Researcher: The target is a DUF4406 domain-containing protein, or possibly one domain of it, with this sequence: MATVKHNCTYVSGPMSGLEDFNHPAFNAKAAELRAAGEEVINPAEFDAEIGPDQSWDTYLRRDLILLAQHCNKIVLLPGWQSSIGARLELHVAEQLGMTVVYPTGETVHHRPAGAVKLAQHREVFA

The starting design is a 64-residue minibinder: MLELTEEEEETIDELLAAILEKHKEYQKLAKENPDKEDEIFEEFWEIVKEKGDELAEIFKKKNQ

Backbone model:
Amino acid sequence: MATVKHNCTYVSGPMSGLEDFNHPAFNAKAAELRAAGEEVINPAEFDAEIGPDQSWDTYLRRDLILLAQHCNKIVLLPGWQSSIGARLELHVAEQLGMTVVYPTGETVHHRPAGAVKLAQHREVFA
Amino acid sequence: MLELTEEEEETIDELLAAILEKHKEYQKLAKENPDKEDEIFEEFWEIVKEKGDELAEIFKKKNQ
């Protein structure tokens, strides 16, 4: 039996500058996904545990590790384009070969981005 | 299993700190040069993508 790893869906979107850090939108999407039978990593649930006084990079570090450790899919909330954190999470998810679901419902399947491309990049610098 | 070494954690912290610093530079330059905001964002974003590639490489190696 293969050990199931990376089976979660990550919820990504803007938080800073929005009412209640946009947590209601995160929580509603997480509930929707869970009702559909998905296992969900929702960063808004972890924020309640830490509190709002942490630096931006502390939250992003935690969230990127959770994404990379547990997820094979990222779901984007409306407004993600204006969020540097969400855009970075999306970029990393794409490089790791995750399925991406946009707010429109459009779904894009990726393969892990190029050991070939990254090897090429490193070879140039070596 | 994403168990990071101390060196990997330090590298991730450095990459994120660099992104934060570039974001602050972008905000300042965009405010000072609103006519060029798109160009300034594109330059900033290329740096962020480059750092994101490095982050993803760390994660790929740990997922093997």
């Amino acid at each position: 039996m293969a050990t199931v790893k990376h089976n979660c869906t990550y919820v990504s979107g803007p938080m800073s500058g929005l009412e209640d850090f946009n947590h209601p939108a995160f929580n509603a999407k997480a509930a929707e996904l869970r009702a559909a039978g998905e296992e969900v990593i929702n960063p808004a649930e972890f924020d309640a545990e830490i509190g709002p006084d942490q630096s931006w990079d502390t939250y992003l570090r935690r969230d990127l590790i959770l994404l990379a450790q547990h997820c094979n899919k990222i779901v984007l909330l409306p407004g993600w384009q204006s969020s540097i954190g969400a855009r970075l999470e999306l970029h990393v998810a794409e490089q790791l070969g995750m399925t991406v679901v946009y707010p429109t419902g459009e779904t894009v399947h990726h393969r892990p981005a190029g050991a070939v491309k990254l090897a090429q990049h490193r070879e140039v610098f070596a | 299993m994403l168990e990071l070494t101390e060196e990997e954690e330090e590298t991730i912290d450095e990459l994120l700190a660099a992104i934060l610093e570039k974001h602050k530079e972008y905000q300042k330059l965009a405010k000072e040069n609103p006519d060029k905001e798109d160009e300034i964002f594109e330059e900033f974003w290329e740096i962020v993508k480059e750092k994101g590639d490095e982050l993803a490489e760390i994660f790929k190696k740990k997922n093997q």

Where does it sit?

Modeller: Its two helices lie across a mostly helical site spanning the target's W56 to Q69 and I84 to L96. Nothing here is measured: the structures and all effects on binding are model predictions.

Researcher: The first edit is V48→E, in the binder's second helix. The valine only grazes the target's L88.

Modeller: This variant ranks worse than the start. Glutamate finds no stable partner, and binder N63 loses its hold on target H6. A charge is probably unwelcome beside leucine.

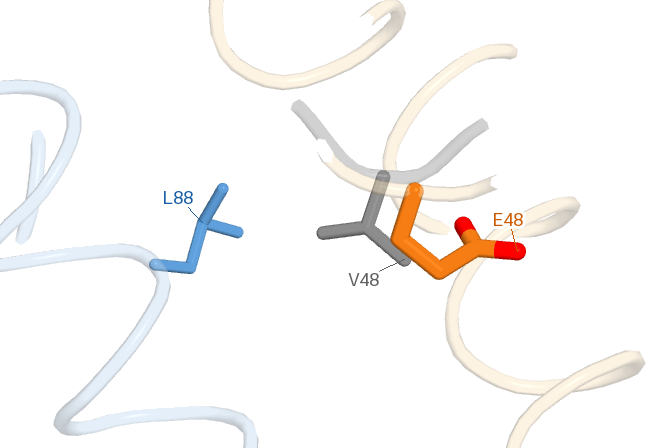
V48→E near target L88, with the old side chain gray, the new one orange and target residues blue. These views use one predicted model apiece and draw its polar contacts as dashes; the description keeps to bonds found in a majority of the models.

Researcher: What about L4→K, E9→D and D13→E together? L4 rests on the target's I65, and both acids form salt bridges with its R61.

Modeller: The variant ranks far worse. E13 keeps its bridge, but K4 and D9 make no lasting contact. Losing both a hydrophobic contact and a charge pair may explain it, though no single edit can be blamed.

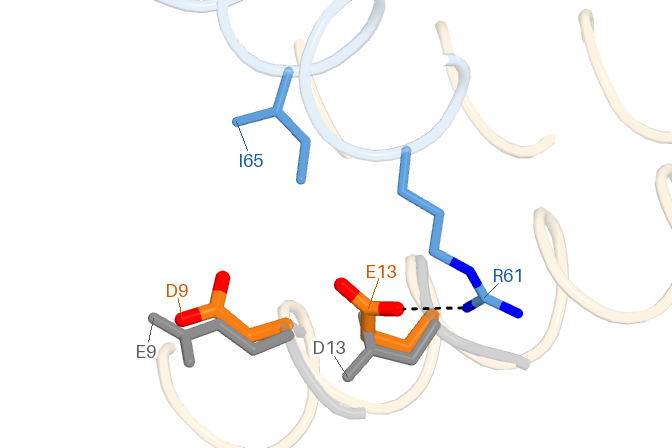
D13→E and E9→D near target R61 and I65, with the old binder laid onto the new pose.

Researcher: And I12→D, where the first helix brushes the target's R61?

Modeller: It ranks far worse. Aspartate does not pair with the arginine, the pose shifts, and binder E9 loses its salt bridge. Isoleucine may support the helix packing in a way a short, charged side chain cannot.

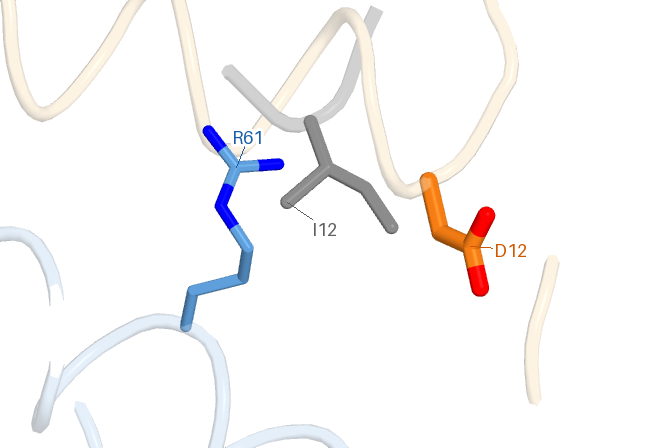
I12→D beside target R61.

Researcher: Take L16→I. This first-helix leucine lies against the target's L60 and R61.

Modeller: The ranking is about the same. Isoleucine also reaches target D57 and L64, while binder I19 leaves target W56, so the changes may cancel.

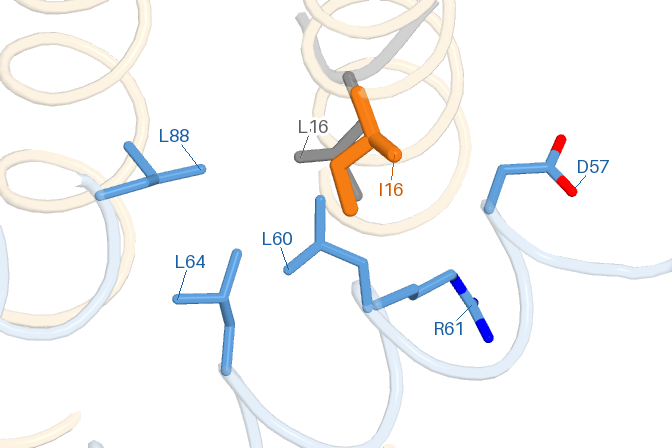
L16→I among target D57, L60, R61 and L64.

Researcher: How does K28→R fare, at a first-helix position with no regular target contact?

Modeller: It ranks level with the running best. Arginine stays clear of the target too, and keeps the same charge.

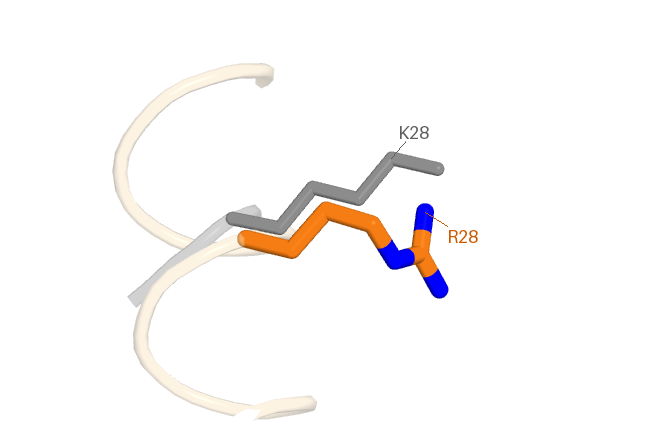
K28→R, with no target residue close enough to draw.

Researcher: Consider L20→H, F44→H and A56→V. The old residues touch the target's W56, I84 and Q95, respectively.

Modeller: The ranking hardly moves. H20 keeps W56 and hydrogen-bonds to target D57, V56 adds target V92, and H44 lets go of I84. Binder F41 gains target Q81 and S82, but other contacts disappear, plausibly offsetting the gains.

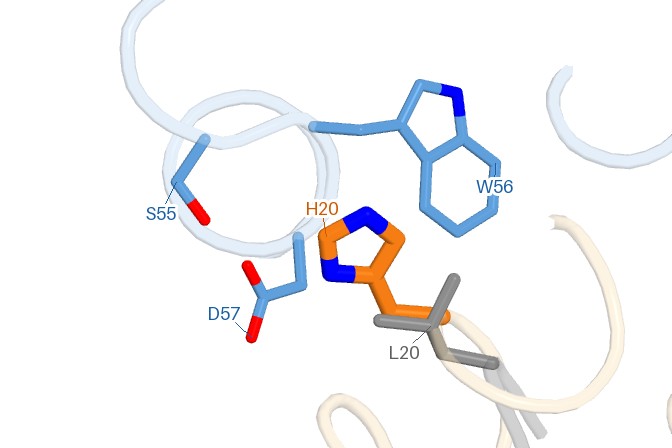
L20→H beside target W56 and D57.

Researcher: What about F44→I alone, replacing that second-helix ring on the target's I84?

Modeller: It ranks better and becomes the running best. Isoleucine only skims I84, but binder F41 gains target S82 and S83, and binder H23 gains target W56. A smaller, still hydrophobic residue may let its neighbours settle closer.

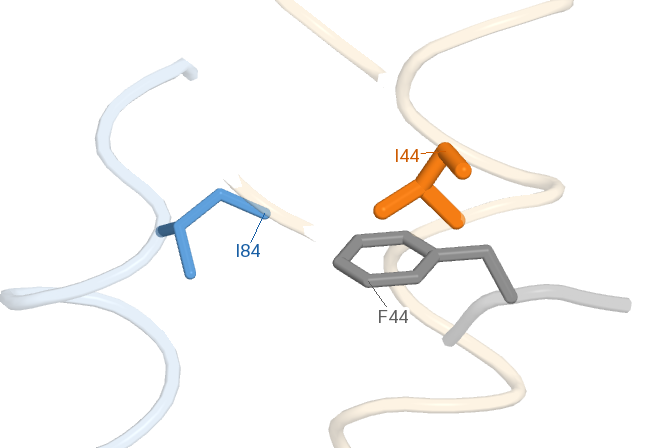
F44→I next to target I84.

Researcher: With I44 carried forward, what does L16→F do where leucine meets the target's L60 and R61?

Modeller: It ranks about the same. The ring adds target L64, while binder F59 loses that contact. As with isoleucine, a different hydrophobic shape seems to be tolerated.

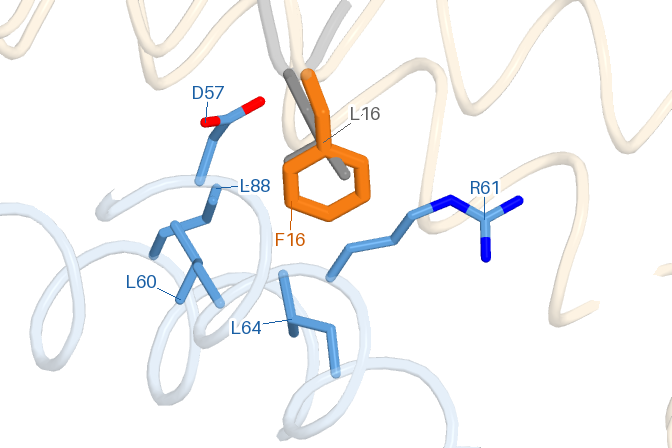
L16→F among target L60, R61 and L64.

Researcher: And L2→D, in the binder's opening loop, where leucine leans on the target's Q69?

Modeller: There is no real change in rank. Aspartate makes no persistent contact, suggesting that this peripheral packing contributes little.

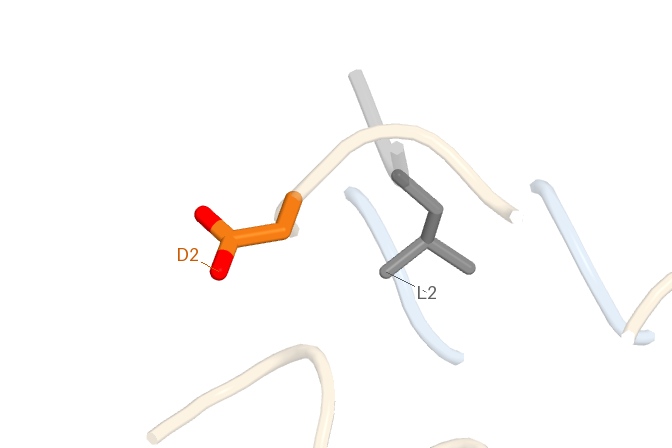
L2→D, with the old binder laid onto the new pose and no target residue near enough to draw.

Researcher: What about E9→D by itself, shortening an acid paired with the target's R61?

Modeller: It ties, roughly, with the running best. Aspartate still forms the salt bridge. The earlier triple variant's fall therefore probably involves L4→K, D13→E or the combination, although the background differs.

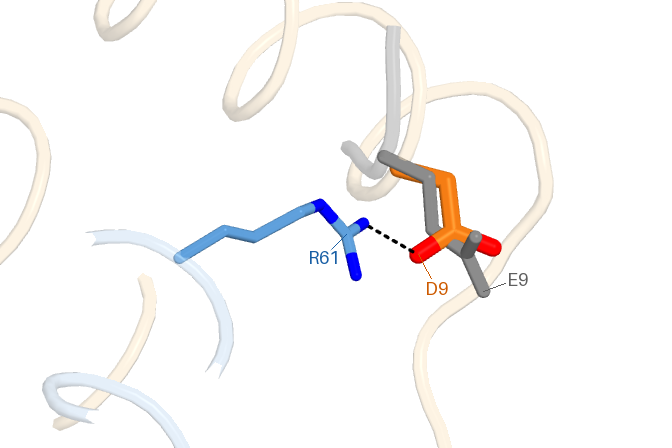
E9→D beside target R61.

Researcher: Now take L4→Y, E42→W and F59→D. L4 is in light contact with the target's I65, E42 pairs with its R87, and F59 nestles among its L64, I65, A68, V92 and L96.

Modeller: This ranks far worse, and the model cannot place the binder reliably, so new contacts are unknown. Putting a charge into that hydrophobic patch is the likeliest cause, but the lost acid or the tyrosine could contribute.

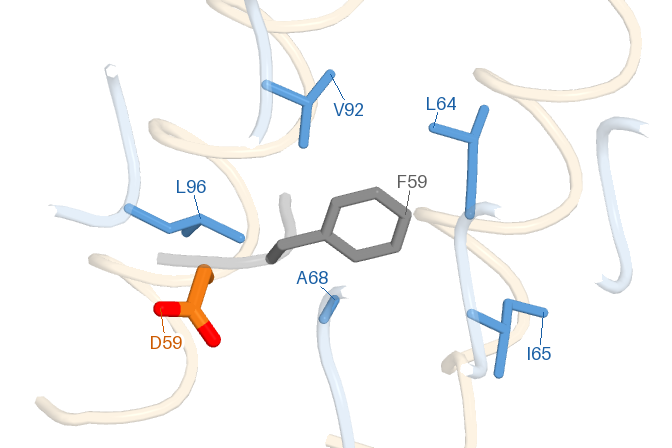
F59→D among target L64, I65, A68, V92 and L96, with the variant laid onto the earlier design's pose.

Researcher: How about M1→Q, L20→G and W45→Y? M1 touches the target's Q69, L20 its W56 and D57, and W45 its R87, L88 and H91.

Modeller: Together they rank better, giving a new running best. Q1 and G20 make only faint contact. Y45 packs against R87 and L88 and hydrogen-bonds to R87's backbone, while binder L16 gains target D57 and L64. The hydroxyl may help, or glycine may let the first helix approach; the edits cannot be separated.

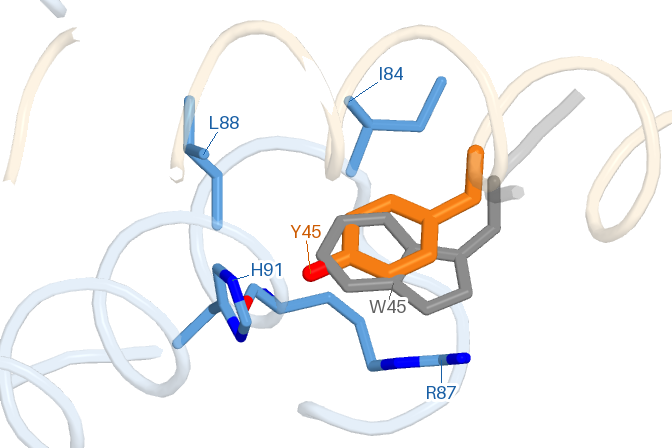
W45→Y beside target R87, L88 and H91.

Researcher: Keeping those three, what does Y45→V do? The tyrosine holds the target's R87 and L88.

Modeller: Valine ranks worse. It still touches R87 but loses L88 and the hydrogen bond. It is probably too short here, and it has no hydroxyl to offer.

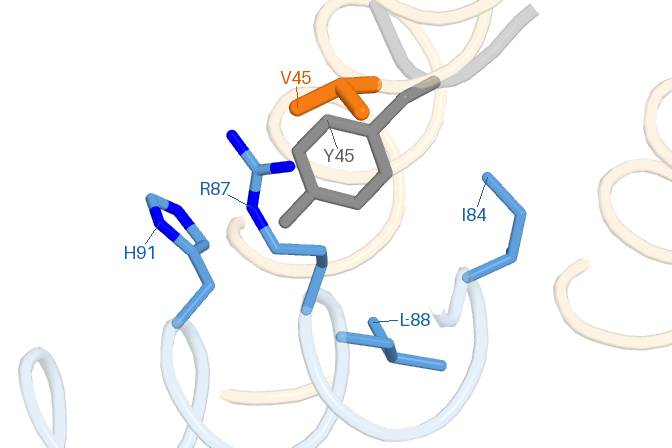
Y45→V near target R87 and L88.

Researcher: And F41→G? That second-helix ring covers the target's S82, S83, I84 and R87.

Modeller: The variant ranks far worse. Glycine holds none of them, and binder I12 and L16 also lose contacts. The ring likely anchors this end of the interface, and glycine may loosen the helix too.

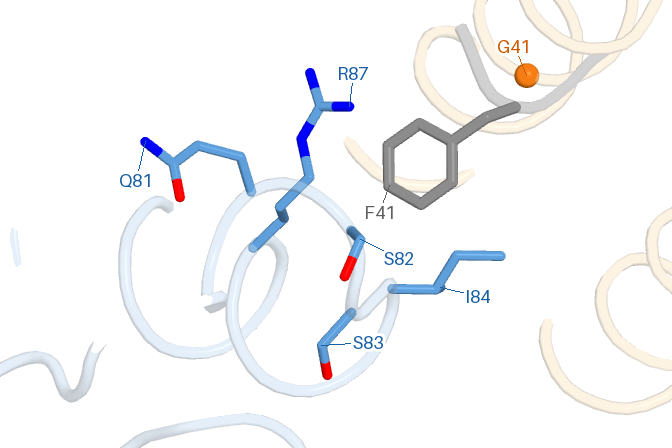
F41→G opposite target S82, S83, I84 and R87.

Researcher: Consider L16→R, H23→W and K49→R. L16 contacts the target's D57, L60, R61 and L64, H23 its W56 and I84, and K49 its H91.

Modeller: Far worse is how this one ranks. W23 and R49 keep the same partners, but R16 loses L64, and binder Y26 leaves I84. A positive charge beside target R61 and L60 may be costly, as may tryptophan's bulk.

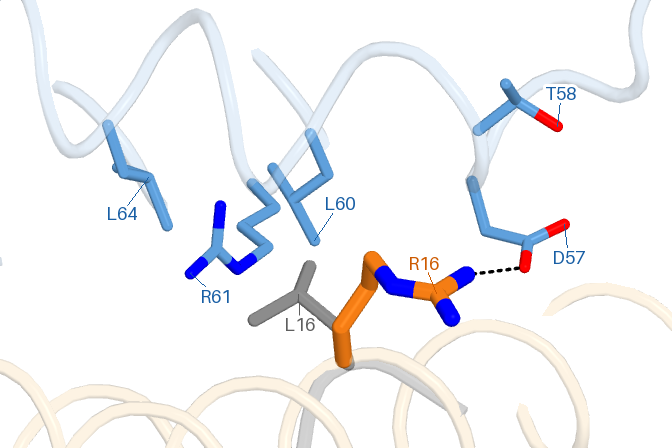
L16→R among target D57, L60, R61 and L64.

Researcher: What about L16→Y, Y26→K and K60→E? L16 has those same partners, Y26 rests on the target's I84, and K60 hydrogen-bonds to its Q95.

Modeller: This also ranks far worse. Y16 loses D57, K26 stays on I84, and E60 trades Q95 for target L96 and a hydrogen bond to target G114's backbone. Since phenylalanine is tolerated at 16 in an earlier background, tyrosine's hydroxyl or the new charges are more suspect than ring size.

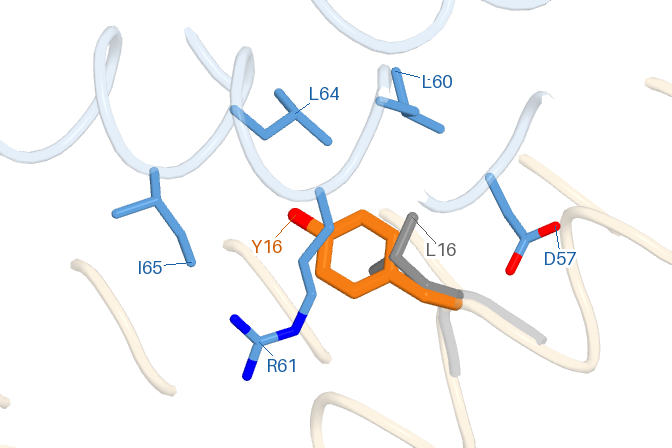
L16→Y among target D57, L60, R61 and L64.

Researcher: And I12→M, L55→M and K60→M? I12 lies against the target's R61, L55 grazes its L64, and K60 bonds to its Q95.

Modeller: The variant ranks worse. M12 only brushes R61, M55 packs against target L64 and L88, and M60 moves to target L96 and A113. The added hydrophobic contacts apparently do not repay the lost hydrogen bond and looser first-helix packing, though each edit's share is unknown.

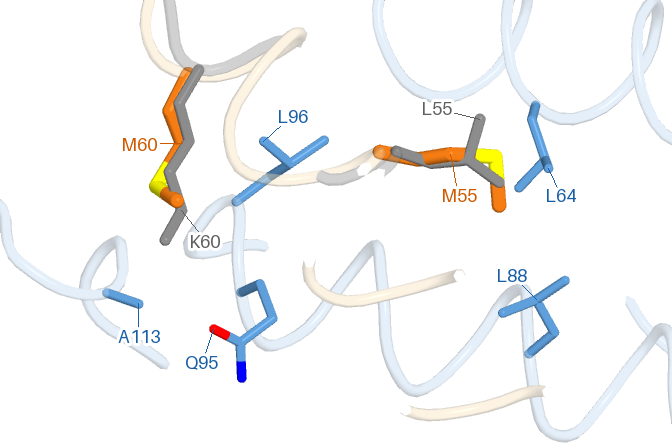
K60→M and L55→M near target L64, L88, Q95, L96 and A113.

Researcher: Which design is best overall?

Modeller: The one carrying M1→Q, L20→G, F44→I and W45→Y. It ranks far better than the start, with a confidently predicted interface. Its sequence is: QLELTEEEEETIDELLAAIGEKHKEYQKLAKENPDKEDEIFEEIYEIVKEKGDELAEIFKKKNQ

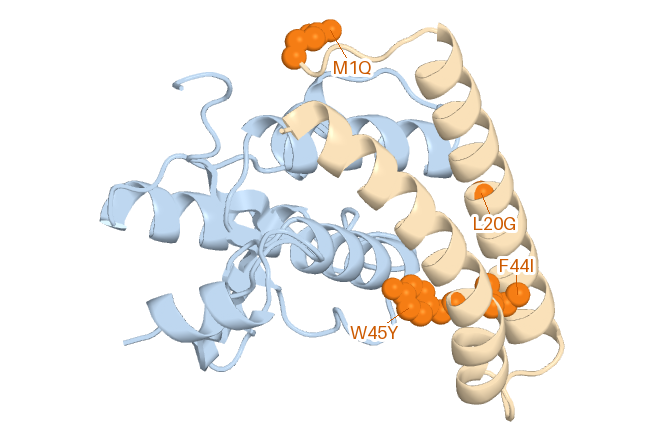
The final complex, with the target pale blue, the binder pale orange and side chains that differ from the start as orange spheres.

Researcher: What does this target want from a binder?

Modeller: The predictions favor an aromatic ring at binder position 41, covering target S82 to I84 and R87, and tyrosine over valine at 45, reaching R87's backbone and L88. At 44 they prefer isoleucine to phenylalanine. Binder F59 fills the patch around target L64, V92 and L96, although no variant changes it alone.

They also favor hydrophobic residues at binder positions 12, 16 and 48. The best design keeps acids at 9 and 13 for target R61 and at 42 for R87, with binder D53 and K60 hydrogen-bonding to target H91 and Q95. Positions 2 and 28 appear tolerant. By these predictions, avoid acids at 12 and 48 and the loss of the rings at 41 and 45, and be wary of charges at 16 and 59.